Biochemist: The target is a bacterial transposase, possibly just one domain of it, and the binder is a nanobody.

Target sequence: MALIVYNRENSRPQEVTYKGKRTINLDSRGTVYLSKTMSIELGILGGGRVNFAHDDETGDWYICRADNSEGFIVWKDKRCARFSAGFIVQRLMRQAKVERKSVQFMMARMPVEIGGVAYYKILLSNPILR

Starting nanobody: EVQLLESGGGEVQPGGSLRLSCAASGFTISTYRLSWYRQAPGKQREWVSTIKIRGSTEYAESVKGRFTISRDNAKNTLYLQMSSLRAEDTAVYYCAASKVIIVFFSGRVPPYVVYWGQGTLVTVKP

The predicted pose of the binder on its target:
């Protein structure tokens, strides 16, 4: 199965065979790191903007691509998407009851489509501590 | 292969009762708000009732006291018990699974229907 991914710095379509895991890493300094696979899925490898969403009824958190002047600016890094989101990191680590300096979460494989925007759930129930 | 499938529609006399069912397949309903909508001929689809994840219910003013929404997460099914039916209740009834999210920077997004059912016709005879 091949996944074609587009982003602003890579406007030509590329066929990508998926082999990596979809992860998000948070550190206590407020930095977010998205795995290469997750960055490709969101179309932000090499830059762009992302946003977060929260369902306060279920407690679920999601990440999505942001297409305007809103959202968190992704640092240009060809290996993975990185950005600073201190408030969000603090909220996520507190909700997952993580007291260490960093944590990794798996992401849901399939997004939820809301208003034409793909929202990927952060799987907060199973933190991976390092 | 996600599907919401309504059943239980039909013809009924004024003042009568019907029970609609909506069976979900390909996903579990337990983390969704579930709603009924209806669409009369020549009119826009309108909201009828919602049951939230924790069981609280809301009703359109026009159906309060006559309709009861319920969910059975174990059977993956949503229900609408309709009583005291009137001619104005004649419509195609749709079930829906929706999410309400708060988007950072953008604020609260109105309820968004993620999955729609196919519809079942309810006709209340004159």
């Amino acid at each position: 199965m091949a996944l074609i991914v587009y982003n602003r710095e890579n406007s030509r379509p590329q066929e990508v065979t998926y082999k990596g895991k979809r992860t998000i890493n948070l550190d206590s300094r407020g930095t977010v790191y998205l795995s290469k696979t997750m960055s490709i899925e969101l179309g932000i490898l090499g830059g762009g903007r992302v946003n977060f969403a929260h369902d306060d009824e279920t407690g679920d958190w999601y990440i999505c691509r942001a297409d305007n002047s809103e959202g968190f600016i992704v640092w240009k890094d060809k290996r993975c998407a990185r950005f600073s989101a201190g408030f969000i990191v603090q909220r996520l680590m507190r909700q997952a009851k993580v007291e260490r300096k960093s944590v990794q979460f798996m992401m849901a494989r399939m997004p939820v489509e809301i208003g034409g925007v793909a929202y990927y759930k952060i799987l907060l129930s199973n933190p991976i501590l390092r | 292969e996600v599907q919401l499938l309504e059943s239980g529609g039909g013809e009924v006399q004024p003042g009568g009762s019907l029970r609609l069912s909506c069976a979900a397949s390909g996903f579990t309903i337990s983390t969704y708000r579930l709603s009924w909508y209806r669409q009369a001929p020549g009119k826009q689809r309108e909201w009828v009732s919602t049951i939230k994840i924790r069981g609280s219910t809301e009703y359109a003013e026009s159906v309060k006291g006559r309709f009861t929404i319920s969910r059975d997460n174990a059977k993956n099914t949503l229900y609408l018990q309709m009583s005291s039916l009137r001619a104005e209740d004649t419509a195609v009834y749709y079930c829906a699974a929706s999410k309400v999210i708060i988007v950072f920077f953008s604020g609260r997004v109105p309820p968004y229907v993620v999955y729609w059912g196919q519809g079942t016709l309810v006709t209340v005879k004159p």

Where is the site?

Structural biologist: It spans target strands around Asn51 to Asp55 and Val112 to Tyr119, loops carrying Glu57 and Phe72, and a helix bearing Ile88. The structures are predictions, and every effect on binding comes from a computed assessment of the interface rather than from measurement. Numbering runs sequentially along each chain, not by an antibody scheme.

Biochemist: With the start as the running best, what does mutating the binder's valine 100 to tyrosine do?

Structural biologist: Val100, in CDR3, only grazes target Asp55. Predicted affinity is essentially unchanged, so valine stays. Tyrosine makes the same marginal contact, suggesting that its extra bulk goes unused.

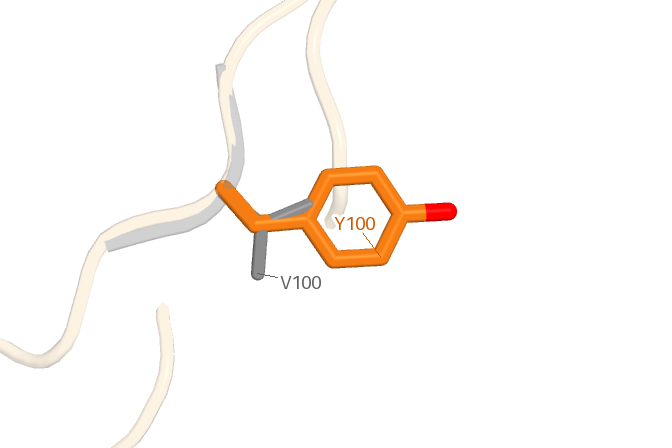
Valine 100 to tyrosine, with the old side chain gray and the new one orange; target residues, blue in close-ups, are too distant to appear here. Throughout, dashed lines are the polar contacts of just the one model drawn; the text goes by what most predictions agree on, which may be fewer bonds.

Biochemist: And threonine 31 to glutamine?

Structural biologist: Thr31, in CDR1, brushes target Thr58. The mutant scores about the same and is not kept. Glutamine reaches target Asp60 as well, but both contacts seem too light to matter.

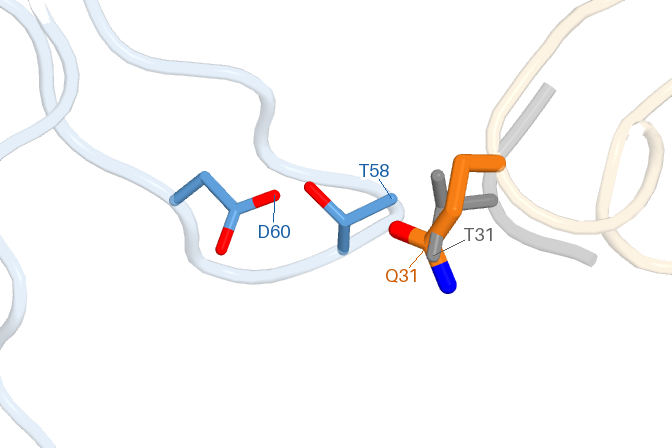
Threonine 31 to glutamine, beside target Thr58 and Asp60.

Biochemist: What about isoleucine 102 to leucine?

Structural biologist: Ile102, in CDR3, forms a backbone-to-backbone hydrogen bond with target His54. Predicted affinity decreases, and the mutant cannot be placed reliably. Leucine has the same backbone groups, so perhaps isoleucine's branching near the main chain helps hold the extended shape needed for pairing.

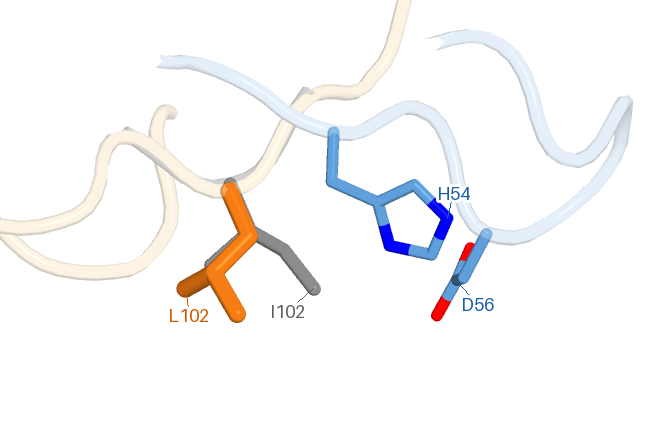
Isoleucine 102 to leucine, with target His54 and Asp56.

Biochemist: Next door, isoleucine 101 to histidine?

Structural biologist: Ile101 rests against target Ala53, Ile114 and Tyr119. This mutant is predicted to bind more weakly. Its position on the target is uncertain, but a polar ring probably suits that hydrophobic patch less than an aliphatic chain does.

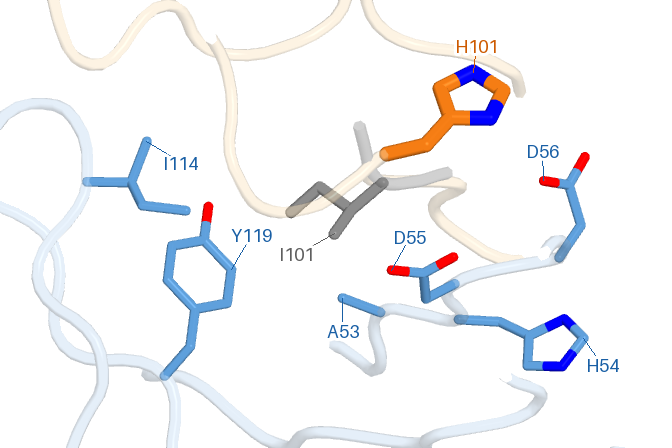
Isoleucine 101 to histidine, among target residues including Ala53, Ile114 and Tyr119.

Biochemist: How does phenylalanine 104 to arginine fare?

Structural biologist: Phe104, in CDR3, lies against target Phe72, Phe87 and Ile88, while its backbone hydrogen-bonds to Asn51 and the backbone of Phe52. Arginine is expected to reduce affinity. No dependable arrangement emerges, and the likely cost is bringing a charge into a nonpolar cluster.

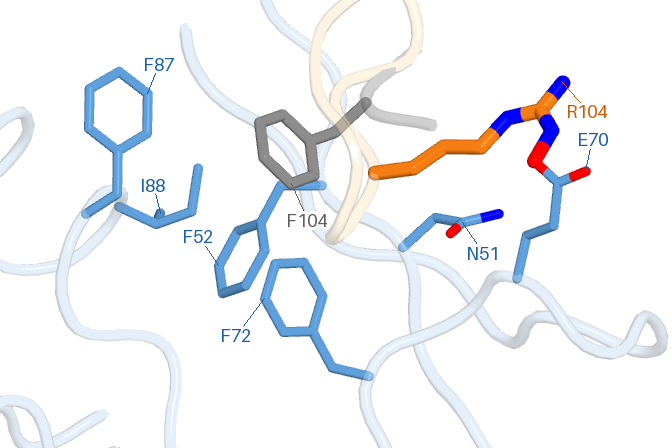
Phenylalanine 104 to arginine, near target Asn51, Phe52, Phe72, Phe87 and Ile88.

Biochemist: And serine 106 to glycine?

Structural biologist: Ser106, in CDR3, hydrogen-bonds to target Glu70. Predicted affinity holds roughly level, so the start remains the running best. Glycine merely skims Glu70. Meanwhile binder Val103 gains packing on target Asn51, binder Phe104 settles against Phe52, and the backbone bond to Asn51 passes from Phe104 to Phe105. These adjustments may offset the lost serine bond, or it may be worth little.

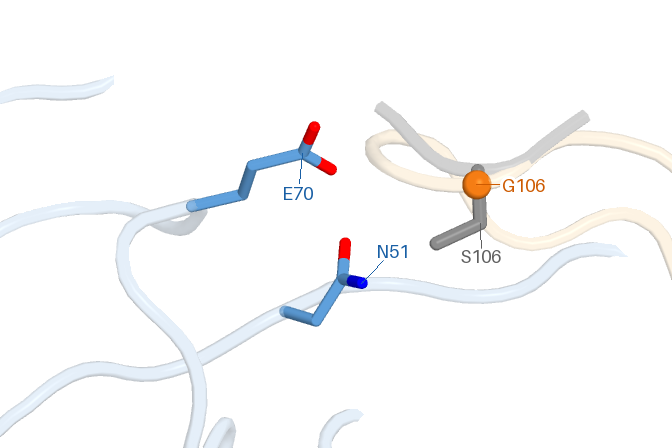
Serine 106 to glycine, with target Asn51 and Glu70.

Biochemist: What happens with lysine 99 to leucine?

Structural biologist: Lys99, in CDR3, makes a salt bridge with target Asp55. The mutant is inferior by the score and has no well-defined placement. Leucine is shorter and uncharged, which plausibly makes it a poorer neighbor for aspartate.

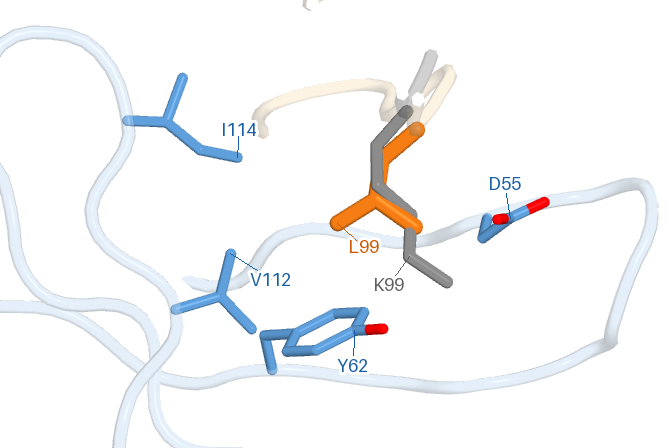
Lysine 99 to leucine, with target Asp55, Tyr62, Val112 and Ile114.

Biochemist: And lysine 99 to arginine?

Structural biologist: This replaces the same partner of target Asp55 with another positive residue. Predicted affinity decreases here too, with no trustworthy contacts to inspect. Charge alone is apparently insufficient, and lysine's slim, flexible shape may matter as well.

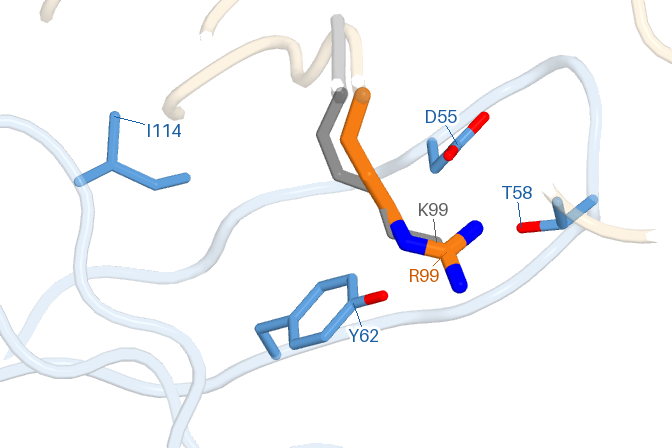
Lysine 99 to arginine, with target Asp55, Thr58, Tyr62 and Ile114.

Biochemist: What about isoleucine 53 to valine?

Structural biologist: Ile53, in CDR2, leans on target Glu57. The mutant is predicted to bind more tightly and becomes the running best. Valine contacts both Glu57 and Thr58, binder Thr31 now packs against Thr58 too, and binder Arg108 gains a salt bridge with target Asp56. The smaller side chain may let this target loop sit closer.

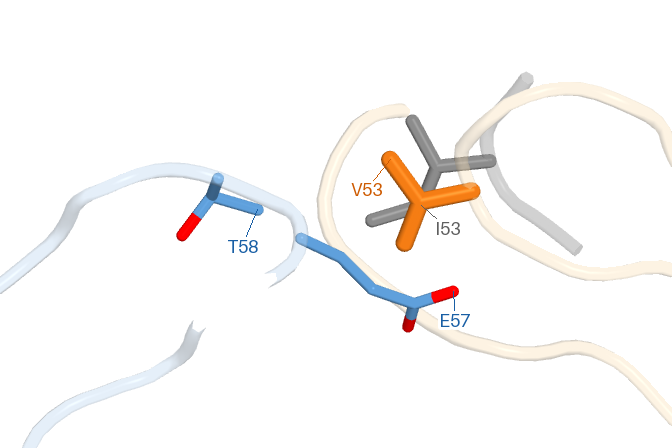
Isoleucine 53 to valine, beside target Glu57 and Thr58.

Biochemist: Carrying Val53 forward, what does valine 114 to tyrosine do?

Structural biologist: The binder's Val114, in CDR3, sits against target Val112. This mutation is expected to reduce affinity. Tyrosine keeps that contact, and binder Lys52 gains one with target Glu57. However, binder Lys99 loses both its bridge to Asp55 and its packing on target Ile114, and Arg108 loses its bridge to Asp56. The larger ring may be displacing its neighbors.

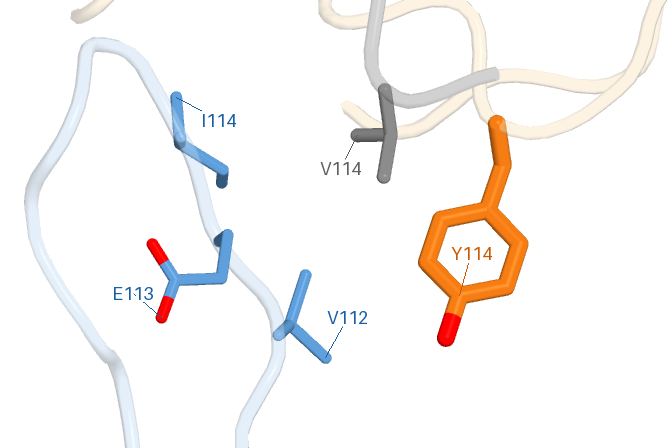
Valine 114 to tyrosine, with target Val112, Glu113 and Ile114.

Biochemist: And lysine 99 to tryptophan?

Structural biologist: In the running best, Lys99 pairs with target Asp55 and lies along Ile114. Predicted affinity decreases sharply, and the complex is poorly defined. Taken with leucine and arginine, this suggests a space suited to a long, narrow side chain.

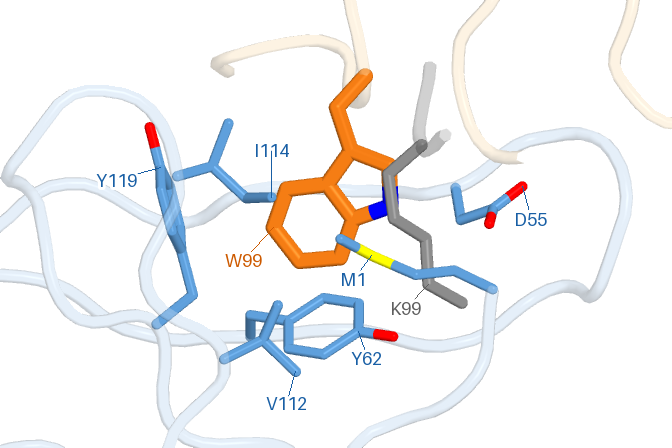
Lysine 99 to tryptophan, near target Asp55, Tyr62, Val112, Ile114 and Tyr119.

Biochemist: How about phenylalanine 104 to tyrosine?

Structural biologist: Here Phe104 touches target Phe72 and Ile88, with its backbone bonded to Asn51 and Phe52. The two designs are about equal by the score, so phenylalanine stays. Tyrosine preserves those contacts and adds target Phe87, while binder Arg108 loses its bridge to Asp56. The cluster seems to accept either aromatic ring, unlike arginine.

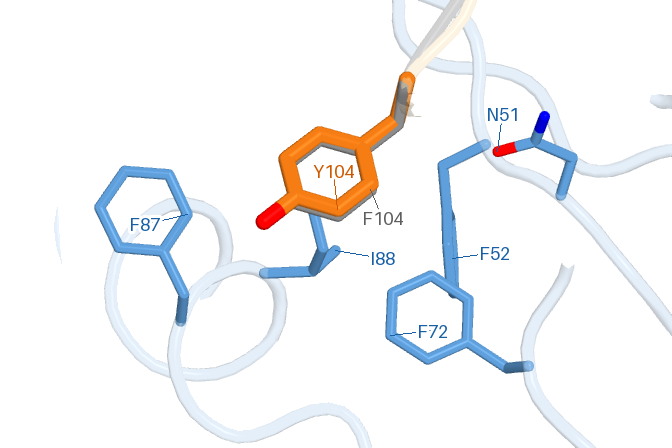
Phenylalanine 104 to tyrosine, with target Asn51, Phe52, Phe72, Phe87 and Ile88.

Biochemist: What does tyrosine 112 to glycine do?

Structural biologist: The binder's Tyr112, in CDR3, covers target Ile114 and Gly115. The mutant is predicted to bind more weakly, and its docking is uncertain. Glycine removes the ring's packing surface and may also loosen the loop.

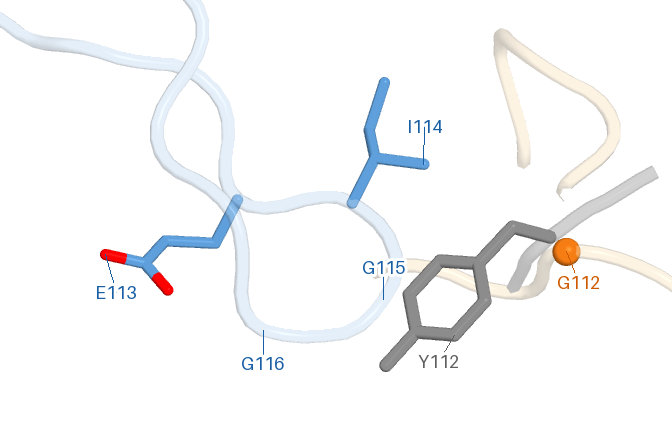
Tyrosine 112 to glycine, with the mutant laid onto the earlier design's pose beside target Glu113, Ile114, Gly115 and Gly116.

Biochemist: And arginine 33 to aspartate?

Structural biologist: Arg33, in CDR1, forms a salt bridge with target Glu57. This mutant is far inferior by the score. No reliable geometry is available, but reversing the charge probably turns attraction into repulsion beside the target's acidic run of Asp55, Asp56 and Glu57.

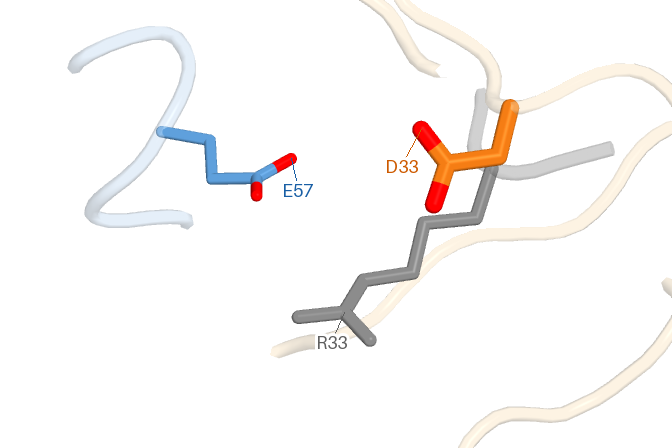
Arginine 33 to aspartate, with target Glu57.

Biochemist: What about phenylalanine 105 to proline?

Structural biologist: Phe105, in CDR3, lies across target Glu70, Gly71 and Phe72. Predicted affinity increases greatly, making this the running best. Proline retains the Gly71 and Phe72 contacts. Elsewhere, binder Val53 gains a backbone hydrogen bond to target Glu57, and binder Ile101 adds packing on His54 and Asp55. There are losses too: binder Lys99 gives up its salt bridge, and Phe104 its bond to Asn51 and contact with Phe72. Proline restricts the backbone, so it may favor a loop shape that seats better overall.

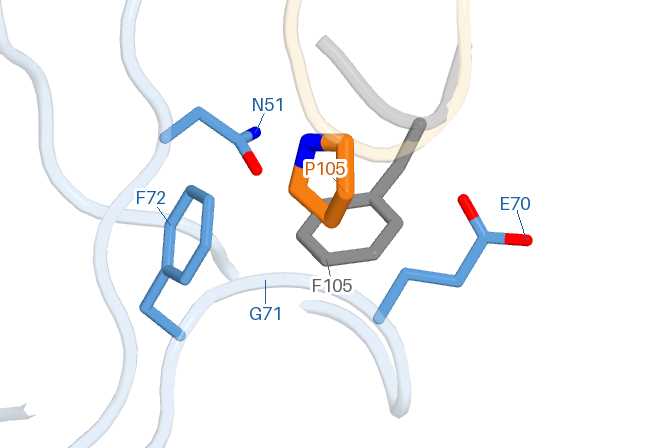
Phenylalanine 105 to proline, with target Asn51, Glu70, Gly71 and Phe72.

Biochemist: With Val53 and Pro105 in place, how does proline 110 to leucine fare?

Structural biologist: Pro110, in CDR3, has only glancing contact with target Ile114 and Tyr119. Leucine is expected to reduce affinity substantially. It grazes Tyr119 alone. Binder Lys99 and Ile101 both come away from target Ile114, although Tyr112 gains packing there and Lys99 regains its bridge to Asp55. Proline's own contacts hardly explain so large an effect, so it may act by shaping the loop.

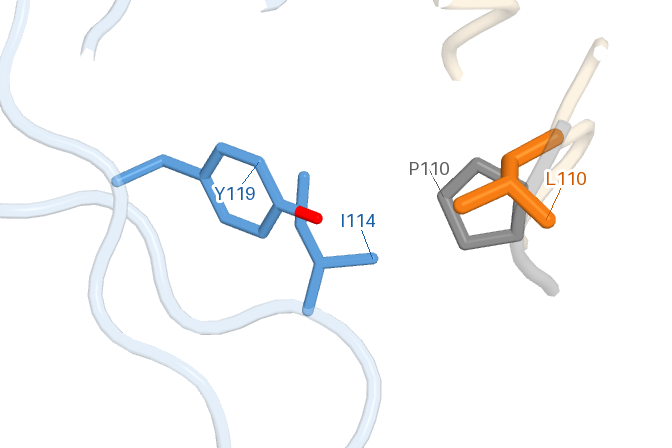
Proline 110 to leucine, beside target Ile114 and Tyr119.

Biochemist: And proline 111 to valine?

Structural biologist: Pro111 lightly touches target Ile114 and Gly115. Predicted affinity decreases, so proline stays. Valine finds no consistent target contact, binder Val53 loses its backbone bond to Glu57, and Ile101 loses its packing on His54. Binder Lys99, Pro105 and Tyr112 gain contacts with target Asp55, Glu70 and Ile114 respectively, apparently without compensating. Again, a change in loop shape is plausible.

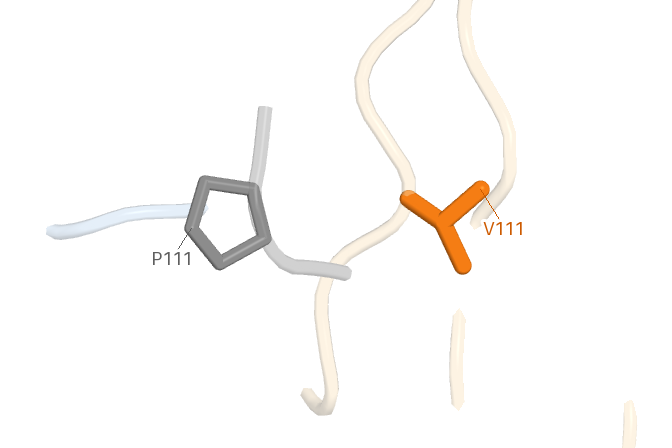
Proline 111 to valine, with the old binder laid onto the new pose and no target residue near enough to draw.

Biochemist: Which design is best overall?

Structural biologist: The one combining isoleucine 53 to valine with phenylalanine 105 to proline. It is predicted to bind far more tightly than the start, with moderate confidence in the modelled interface.

Final nanobody: EVQLLESGGGEVQPGGSLRLSCAASGFTISTYRLSWYRQAPGKQREWVSTIKVRGSTEYAESVKGRFTISRDNAKNTLYLQMSSLRAEDTAVYYCAASKVIIVFPSGRVPPYVVYWGQGTLVTVKP

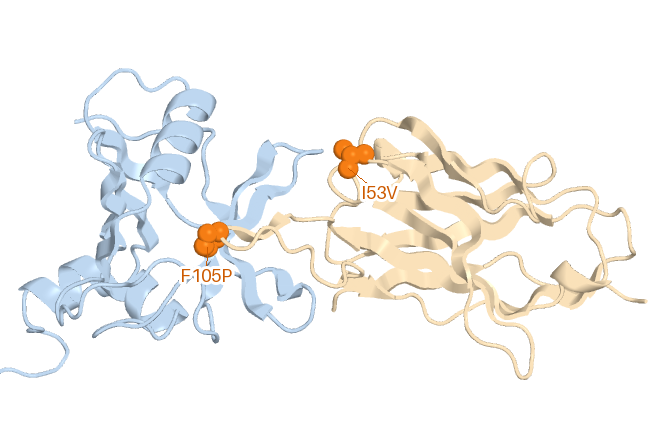
The whole final complex, with the target pale blue, the binder pale orange, and the changed side chains, Val53 and Pro105, as orange spheres.

Biochemist: So what does this target want from a binder?

Structural biologist: The predictions favor a CDR3 that pairs with the target's strand, through backbone bonds from Ile102 to target His54 and from Phe104 to target Phe52. Around that pairing, they favor an aliphatic side chain at binder position 101 for the Ala53, Ile114 and Tyr119 patch, an aromatic at 104 near target Ile88, and tyrosine over glycine at 112. Prolines are preferred at 105, 110 and 111, probably for loop shape. Lysine beats every alternative tried at 99, although in the best design it packs against target Ile114 without the salt bridge. At the target's Glu57 loop, the preference is for a positive residue at binder position 33 and a compact valine at 53.

The predictions argue against an acid at binder position 33, histidine at 101, leucine at 102, arginine at 104 and a bulky ring at 114. The mutations tried at 31, 100 and 106 make little difference to predicted affinity.